The target is the CarD-like/TRCF RNAP-interacting domain-containing protein from Gemmatimonadota, possibly just one domain of it.

Target sequence: MKILREGDRGYALAPERGRVEIVYEYRTVELEKSKAMVSNVLVGVDTETGDVLTVPAQSTPKLKAAREAKKREVMSVRMPRELDDVLHLVADRYRVAPRQFAPAVIRYYLTLACANGDVAQRLRTLSKTRLATGRCQKALRLRIQRELVVWLRDIAVATEGATKSDMVRGAIVAAKEDVLDGRARERQRQLEAIARAV

Starting nanobody, numbered sequentially along the chain: EVQLVESGGGLVQAGGSLRLSCAASGRTFSDFSMGWFRQAPGKERTFVARISDSGSYTYYADSVKGRFTISRDNAKNTVYLQMNSLKPEDTAIYYCAAKLFRSGFRNTTYWGQGTQVTVSS

Folding the sequences together gives this model.
Amino acid sequence: MKILREGDRGYALAPERGRVEIVYEYRTVELEKSKAMVSNVLVGVDTETGDVLTVPAQSTPKLKAAREAKKREVMSVRMPRELDDVLHLVADRYRVAPRQFAPAVIRYYLTLACANGDVAQRLRTLSKTRLATGRCQKALRLRIQRELVVWLRDIAVATEGATKSDMVRGAIVAAKEDVLDGRARERQRQLEAIARAV
Amino acid sequence: EVQLVESGGGLVQAGGSLRLSCAASGRTFSDFSMGWFRQAPGKERTFVARISDSGSYTYYADSVKGRFTISRDNAKNTVYLQMNSLKPEDTAIYYCAAKLFRSGFRNTTYWGQGTQVTVSS
Repeated sequence: MKILREGDRGYALAPERGRVEIVYEYRTVELEKSKAMVSNVLVGVDTETGDVLTVPAQSTPKLKAAREAKKREVMSVRMPRELDDVLHLVADRYRVAPRQFAPAVIRYYLTLACANGDVAQRLRTLSKTRLATGRCQKALRLRIQRELVVWLRDIAVATEGATKSDMVRGAIVAAKEDVLDGRARERQRQLEAIARAV
Repeated sequence: EVQLVESGGGLVQAGGSLRLSCAASGRTFSDFSMGWFRQAPGKERTFVARISDSGSYTYYADSVKGRFTISRDNAKNTVYLQMNSLKPEDTAIYYCAAKLFRSGFRNTTYWGQGTQVTVSS
């Protein structure tokens, strides 16, 4: 595959102008659907109008990756240090890093809660247990998908005004009960499959 | 959207100089390829000069090459056209243009209101 360089010249068809000279330049491209701006994309540009007339094959993977990227946010949840220990114990059980696994555990339990209001209420109830309400707090910083932040809010509101923190702390306690206390064989199996995919 | 405001036009004697400015607002200026176009009375708008978004590449119409210089200052969100050795045939309304490329081969051009340049003999 020949790699084009910035400043290389060529020709392309412009709709109303026929065959025109182009130059390859790095440009920022706005994606149609997401409106995301993708910088440093090599494109073939009409030297006069500045219009992009061609996108070379070497640029396609960068644009594809940008279309497929999911927007992530940092969410901070304060919790007792004992819940951080629980998260590490569950992650260690499945031999995964806690920071990579925590968003997956939260998503798993929220997915169940979306399907079943009894699970949502379980998370709220567990968020009020002694394990989840201790004084010695730590900030857990999660890089999570924006859609999950919306789910946390929506489920929290639907669960008699629970907070996003309540749902997250409740999910960690639920993981302790299901995995460490050995309460739920099917959920353990599903969490193991999720951990392998992290 | 993008708003473009030209300034610096006016009346000048042949052989004189003018410097046009185009201030941009509303979106990230460094995302745009910038250009100058002109329209003489009764004629179509024609290309004058273009500068890449980084400023590394400049392009000129043959009729202005050597006399006009395009530049940009991304910190000030401004593109400039230094016009030297002006001739009566340079008389036109000068328009600033900003080019945005959207995927799916959708090119969008934002135009300024134009500034009049008149070169008397």

All structures and binding effects described here were predicted by computer, and none was measured at the bench.

## Round 1: L100F

In the binder's CDR3, L100 only grazed the target's R27, E30 and M37. With L100F the design ranked worse and was dropped. The ring did settle against target E30 and M37, so the contacts do not explain the decline.

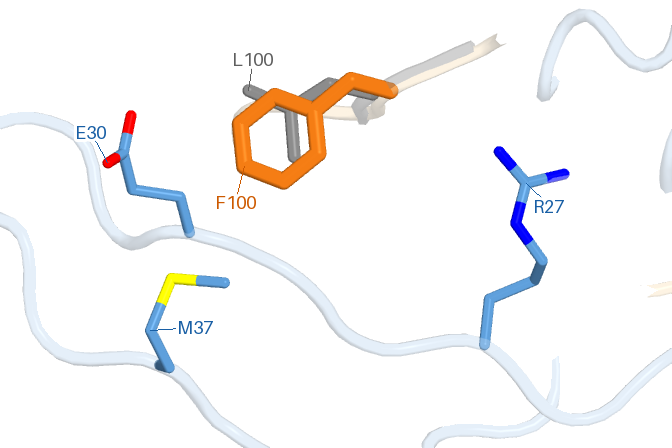
L100F beside target R27, E30 and M37, with the old side chain gray, the new one orange and target residues blue. These views use one predicted model apiece and draw its polar contacts as dashes; some don't hold up in repeat predictions, and the text doesn't count them.

## Round 2: Y59R

Y59 in CDR2 lay against target V23 and hydrogen-bonded to E25. Y59R left the ranking about level and was not kept. The arginine moved to target T47, close to the like-charged R9. Binder S56 gained a hydrogen bond to target E6, while binder Y57 shifted from target E6 and G7 to V23. These gains and losses probably canceled.

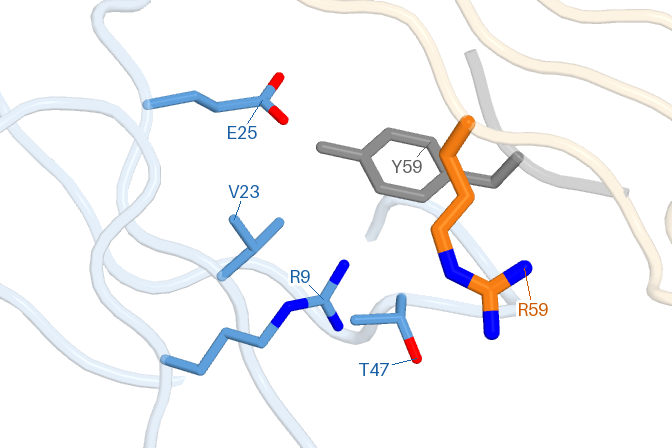
Y59R with target R9, V23, E25 and T47.

## Round 3: D53L

D53, also in CDR2, made only glancing contact with the target strand at Y26, R27 and T28. The D53L design ranked better and became the baseline. Leucine rested against target R27. Arginine has a long hydrocarbon stem beneath its charged tip, and covering that stem was probably worth more than an aspartate that formed no salt bridge.

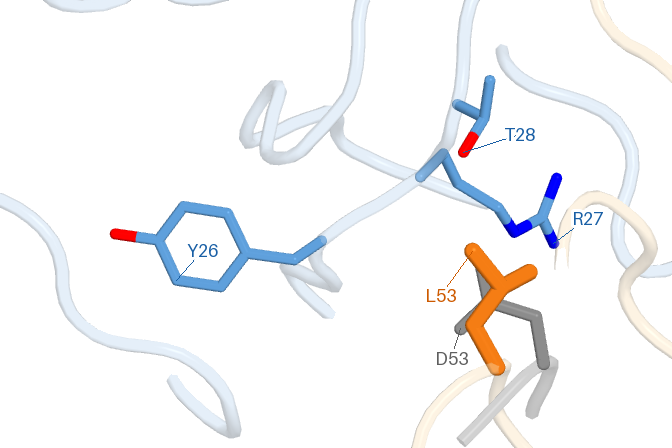
D53L next to target Y26, R27 and T28.

## Round 4: S54T and N107F

This round paired S54T in CDR2 with N107F in CDR3. The serine had just brushed target E6, whereas the asparagine sat against target D51 and hydrogen-bonded to the backbone of V52. The pair ranked far worse and was discarded. The complex could not be modeled reliably, leaving no new contacts to interpret. Phenylalanine cannot make the asparagine's side-chain hydrogen bonds, which makes it a plausible cause, though the threonine cannot be excluded.

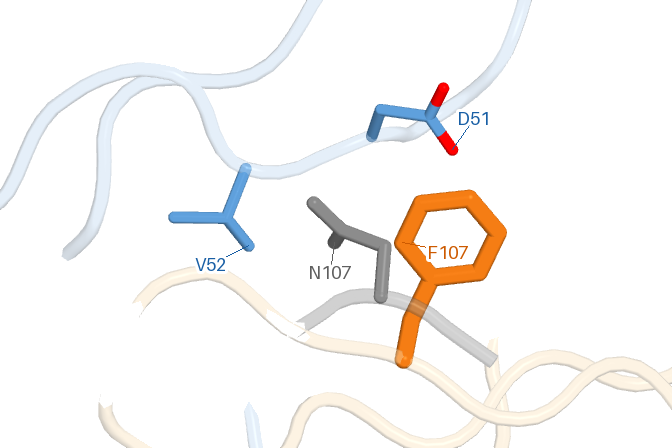
N107F with target D51 and V52.

## Round 5: L53F and F101Y

L53F enlarged the binder residue covering target R27. F101Y added a hydroxyl to a CDR3 ring that nestled among target V29, V52 and V55, with its backbone hydrogen-bonded to that of E30. Together they ranked far worse, and the baseline stood. Both new residues kept the old partners, although binder D31 in CDR1 lost its hydrogen bond to target T28. Extra bulk may have displaced the binder slightly, but the contacts hardly account for so large a fall.

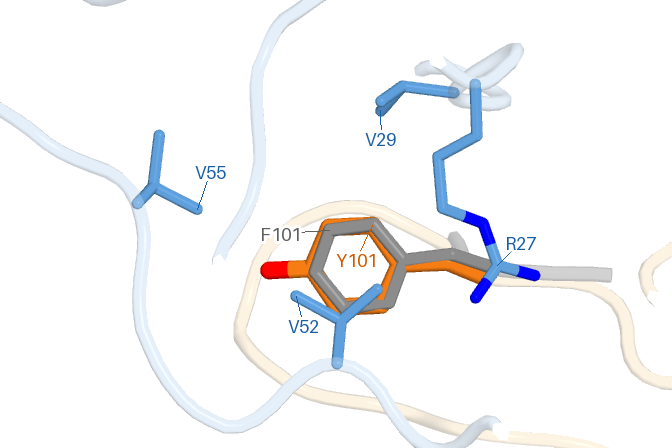
F101Y among target R27, V29, V52 and V55.

## Round 6: R102Y and S103K

R102Y and S103K altered neighbors in CDR3. R102 had lain along target E30 and formed a salt bridge with it. S103 had touched target L31 and hydrogen-bonded to the backbones of E30 and E32. This design ranked far worse and was set aside. Tyrosine still touched E30 but could not form the salt bridge. Lysine reached target L63, lost the bond to E32 and brought its positive charge near target R67. Either the repulsion or the missing bonds could have contributed.

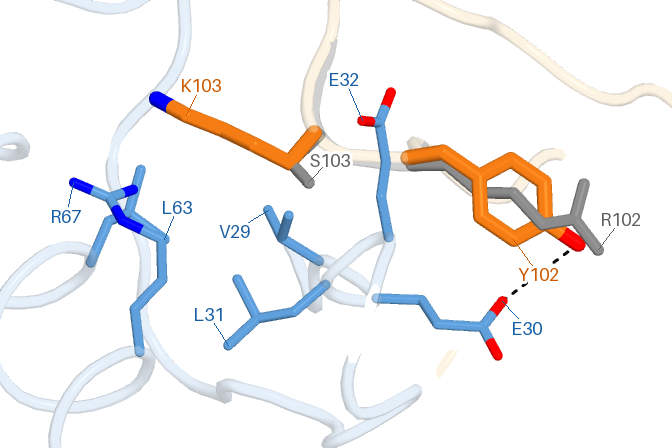
S103K and R102Y with target V29, E30, L31, E32, L63 and R67.

## Round 7: Y57H

In the baseline, Y57 of CDR2 leaned on target E6 and G7 and hydrogen-bonded to the E6 backbone. Y57H made little difference to the ranking and was not adopted. Histidine retained only the contact with E6, suggesting that the tyrosine's other interactions were worth little.

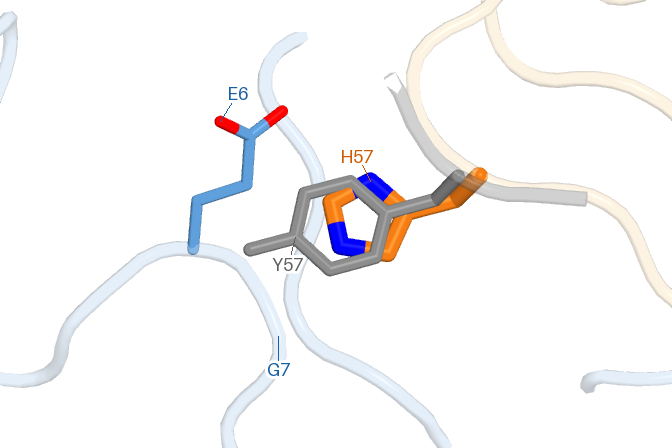
Y57H beside target E6 and G7.

## Round 8: L53G and S103G

L53G removed the binder side chain covering target R27, and S103G pared back the residue bonded to the target backbone at E30 and E32. The double glycine ranked worse and was rejected. G53 had no lasting contact, and G103 merely skimmed the target. The loosening spread through CDR3: R102 no longer lay along target E30 and came near the like-charged K35, F105 left target V55, and R106 lost its salt bridge to target E32. Lost packing and a floppier loop may both have mattered.

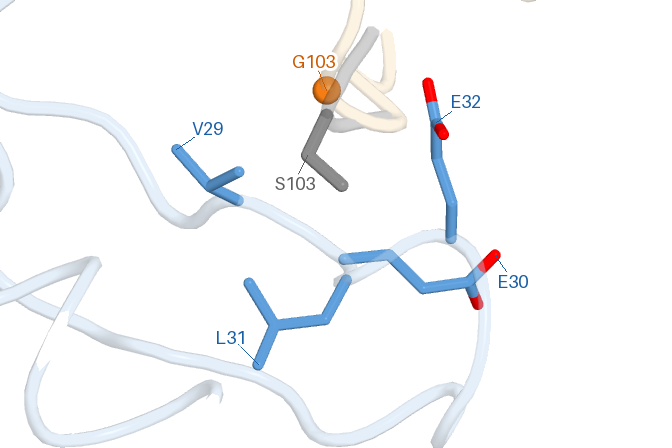
S103G with target V29, E30 and E32, along with L31.

## Round 9: Y57F and F101V

Y57F took the hydroxyl off the binder ring at target E6 and G7, while F101V shrank the side chain among target V29, V52 and V55. The result ranked worse, so neither was kept. F57 stayed in place without its hydrogen bond. V101 held the backbone pairing and touched target R27 but fell short of V55, and binder F105 lost target L53. Since losing the same hydrogen bond was tolerated in round 7, an underfilled hydrophobic patch seemed the likelier cause.

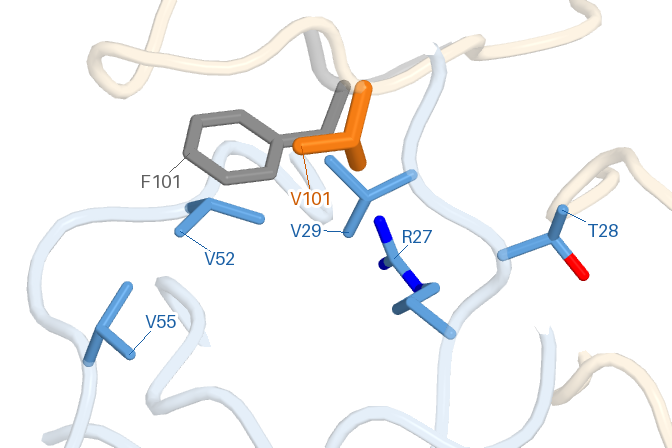
F101V with target R27, T28, V29, V52 and V55.

## Round 10: S54N and K99L

S54N changed the serine at the fringe of target E6. K99L replaced a CDR3 lysine that hydrogen-bonded to the backbone of target T49 and formed a salt bridge with D51. The design ranked about the same, leaving the baseline in place. N54 found no stable partner, L99 traded the polar bonds for contact with target G50, and binder R50 slipped off target T47. The lysine's bonds may have done little more than repay the cost of shedding water.

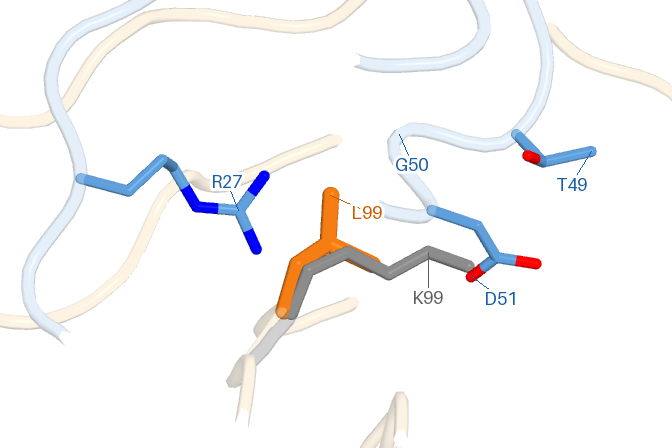
K99L near target R27, T49, G50 and D51.

## Round 11: S52N and S103D

S52N lengthened a CDR2 residue that scarcely reached target E25, and S103D put an acid where the serine met target E30, L31 and E32. This combination ranked better and took over as the baseline. N52 hydrogen-bonded to target E6. D103 preserved the serine's interactions and added a salt bridge to R67 on a target helix, while binder L100 closed onto target E30. Charge complementarity with R67 would also fit the poor showing of lysine here, though neither mutation was tested alone.

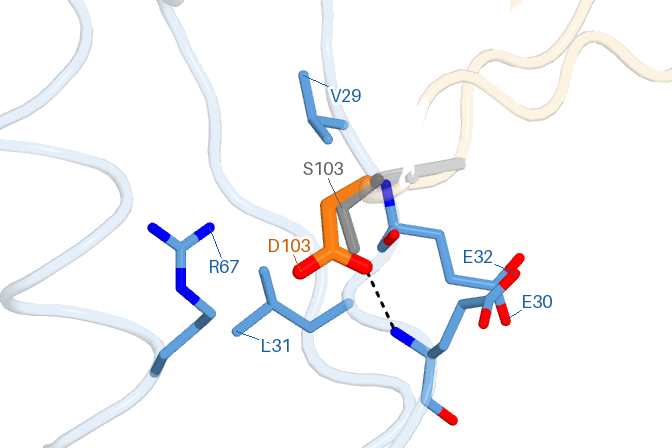
S103D with target V29, E30, L31, E32 and R67.

## Round 12: F101V and D103S

F101V again shortened the binder side chain at the target's valines, now alongside D103S, which removed the partner of target R67. The design ranked worse and went no further. V101 once more touched target R27 and missed V55. S103 lacked both the salt bridge and the bond to the E32 backbone, and binder L100 drew away from target E30. Either mutation could explain the drop.

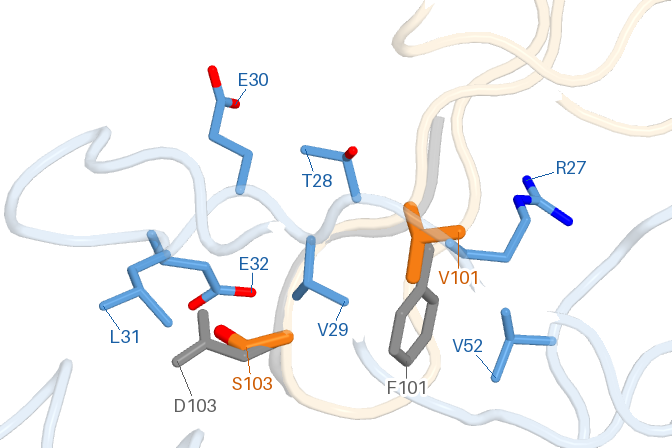
F101V and D103S with target R27, T28, V29, E30, L31, E32 and V52.

## Round 13: Y57T and Y59N

Y57T and Y59N replaced two CDR2 tyrosines, the first at target E6 and G7, the second at V23 and E25. The pair ranked better, giving a new baseline. T57 took over the contact with target V23, and N59 lay against T47. The tyrosines' hydrogen bonds disappeared, as did the bond from binder R50 to the T47 backbone. Smaller side chains may let this face seat more comfortably, but the contacts offer no clear explanation.

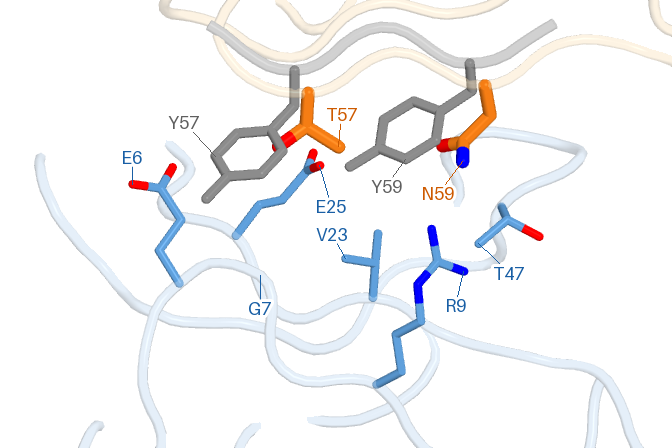
Y59N and Y57T with target E6, G7, R9, V23, E25 and T47.

## Round 14: F101Y and F105G

F101Y returned to the ring among the target's valines, joined by F105G, which removed a CDR3 ring lying across target L53, T54 and V55. The ranking held roughly steady, and the baseline was retained. Y101 reproduced the phenylalanine's contacts, while G105 made none that persisted. F105 thus seemed more dispensable than it looked. The result also cast suspicion on L53F in round 5, although the surrounding sequence differed.

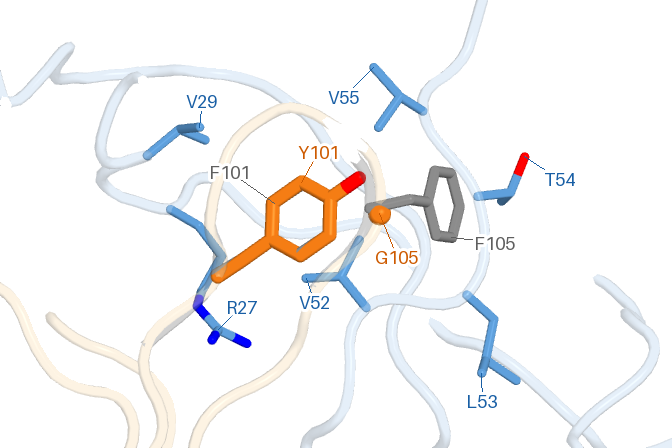
F101Y and F105G with target R27, V29, V52, L53, T54 and V55.

## Round 15: R102V

Binder R102 still formed its salt bridge with target E30. R102V ranked about even with the baseline and was not carried forward. Valine touched target E32 instead, and binder L53 gained contact with target T28. The salt bridge was apparently replaceable, so its loss alone probably did not explain round 6.

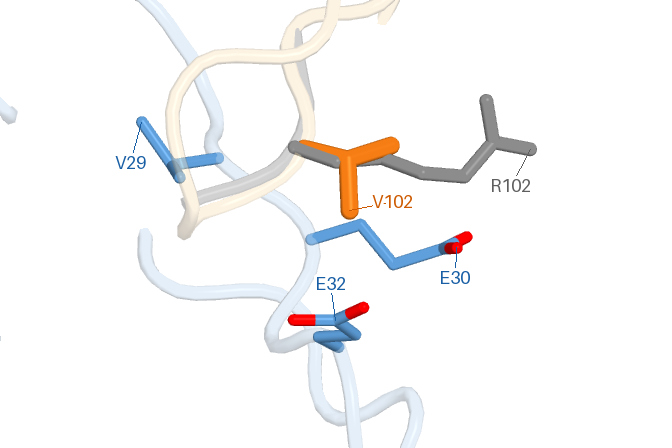
R102V beside target V29, E30 and E32.

## Round 16: S33E and F101L

S33E introduced an acid where CDR1 rested against target R27, and F101L exchanged the ring at target V29, V52 and V55 for a branched chain. The design ranked worse and was not kept. E33 formed a salt bridge with R27 but also approached the negative target E25. L101 missed V55, as valine had. Binder R50 lost target G50, and binder T57 lost V23. Repulsion, incomplete filling of the valine patch, or both could have outweighed the new ion pair.

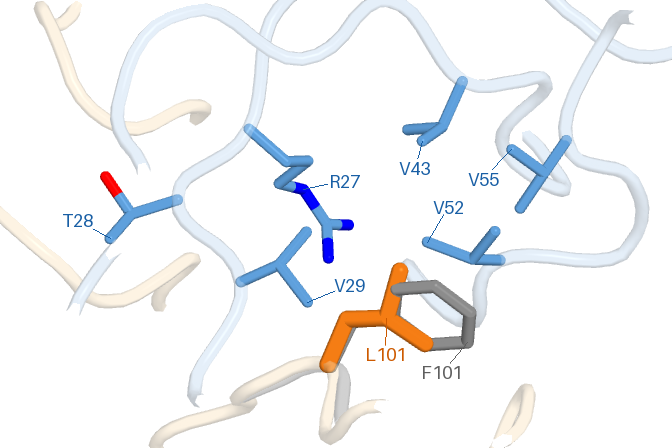
F101L with target R27, T28, V29, V43, V52 and V55.

## What the target favors

The best design came from round 13 and carried S52N, D53L, Y57T, Y59N and S103D. It ranked far better than the starting nanobody, and its interface was predicted with confidence, although the N52 hydrogen bond to target E6 did not persist.

Final sequence: EVQLVESGGGLVQAGGSLRLSCAASGRTFSDFSMGWFRQAPGKERTFVARINLSGSTTNYADSVKGRFTISRDNAKNTVYLQMNSLKPEDTAIYYCAAKLFRDGFRNTTYWGQGTQVTVSS

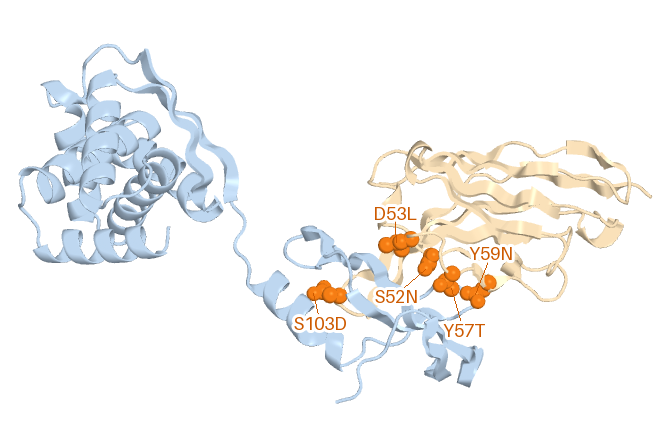
The final complex, with the target pale blue, the binder pale orange and side chains that differ from the start shown as orange spheres.

The predictions favor a CDR3 that pairs its backbone with target E30 through binder positions 101 and 103. Position 101 appears to need an aromatic ring spanning target V29, V52 and V55, and position 103 an acid facing target R67. In CDR2, leucine at 53 is favored over target R27, the only gain traced to a single mutation. Small polar residues at 57 and 59 are favored together, against target V23 and T47.

Binder N107, bonded to the target's V52 backbone, is probably worth keeping. Binder R50, paired with target E25, and D31, bonded to target T28, also line the interface but were never varied. K99, R102 and F105 could each be replaced in designs that ranked about the same.

The predictions argue against phenylalanine at binder position 100. More tentatively, because these mutations came in pairs, they disfavor valine or leucine at 101, lysine or glycine at 103, phenylalanine or glycine at 53, phenylalanine at 107, and an acid at 33 near target E25.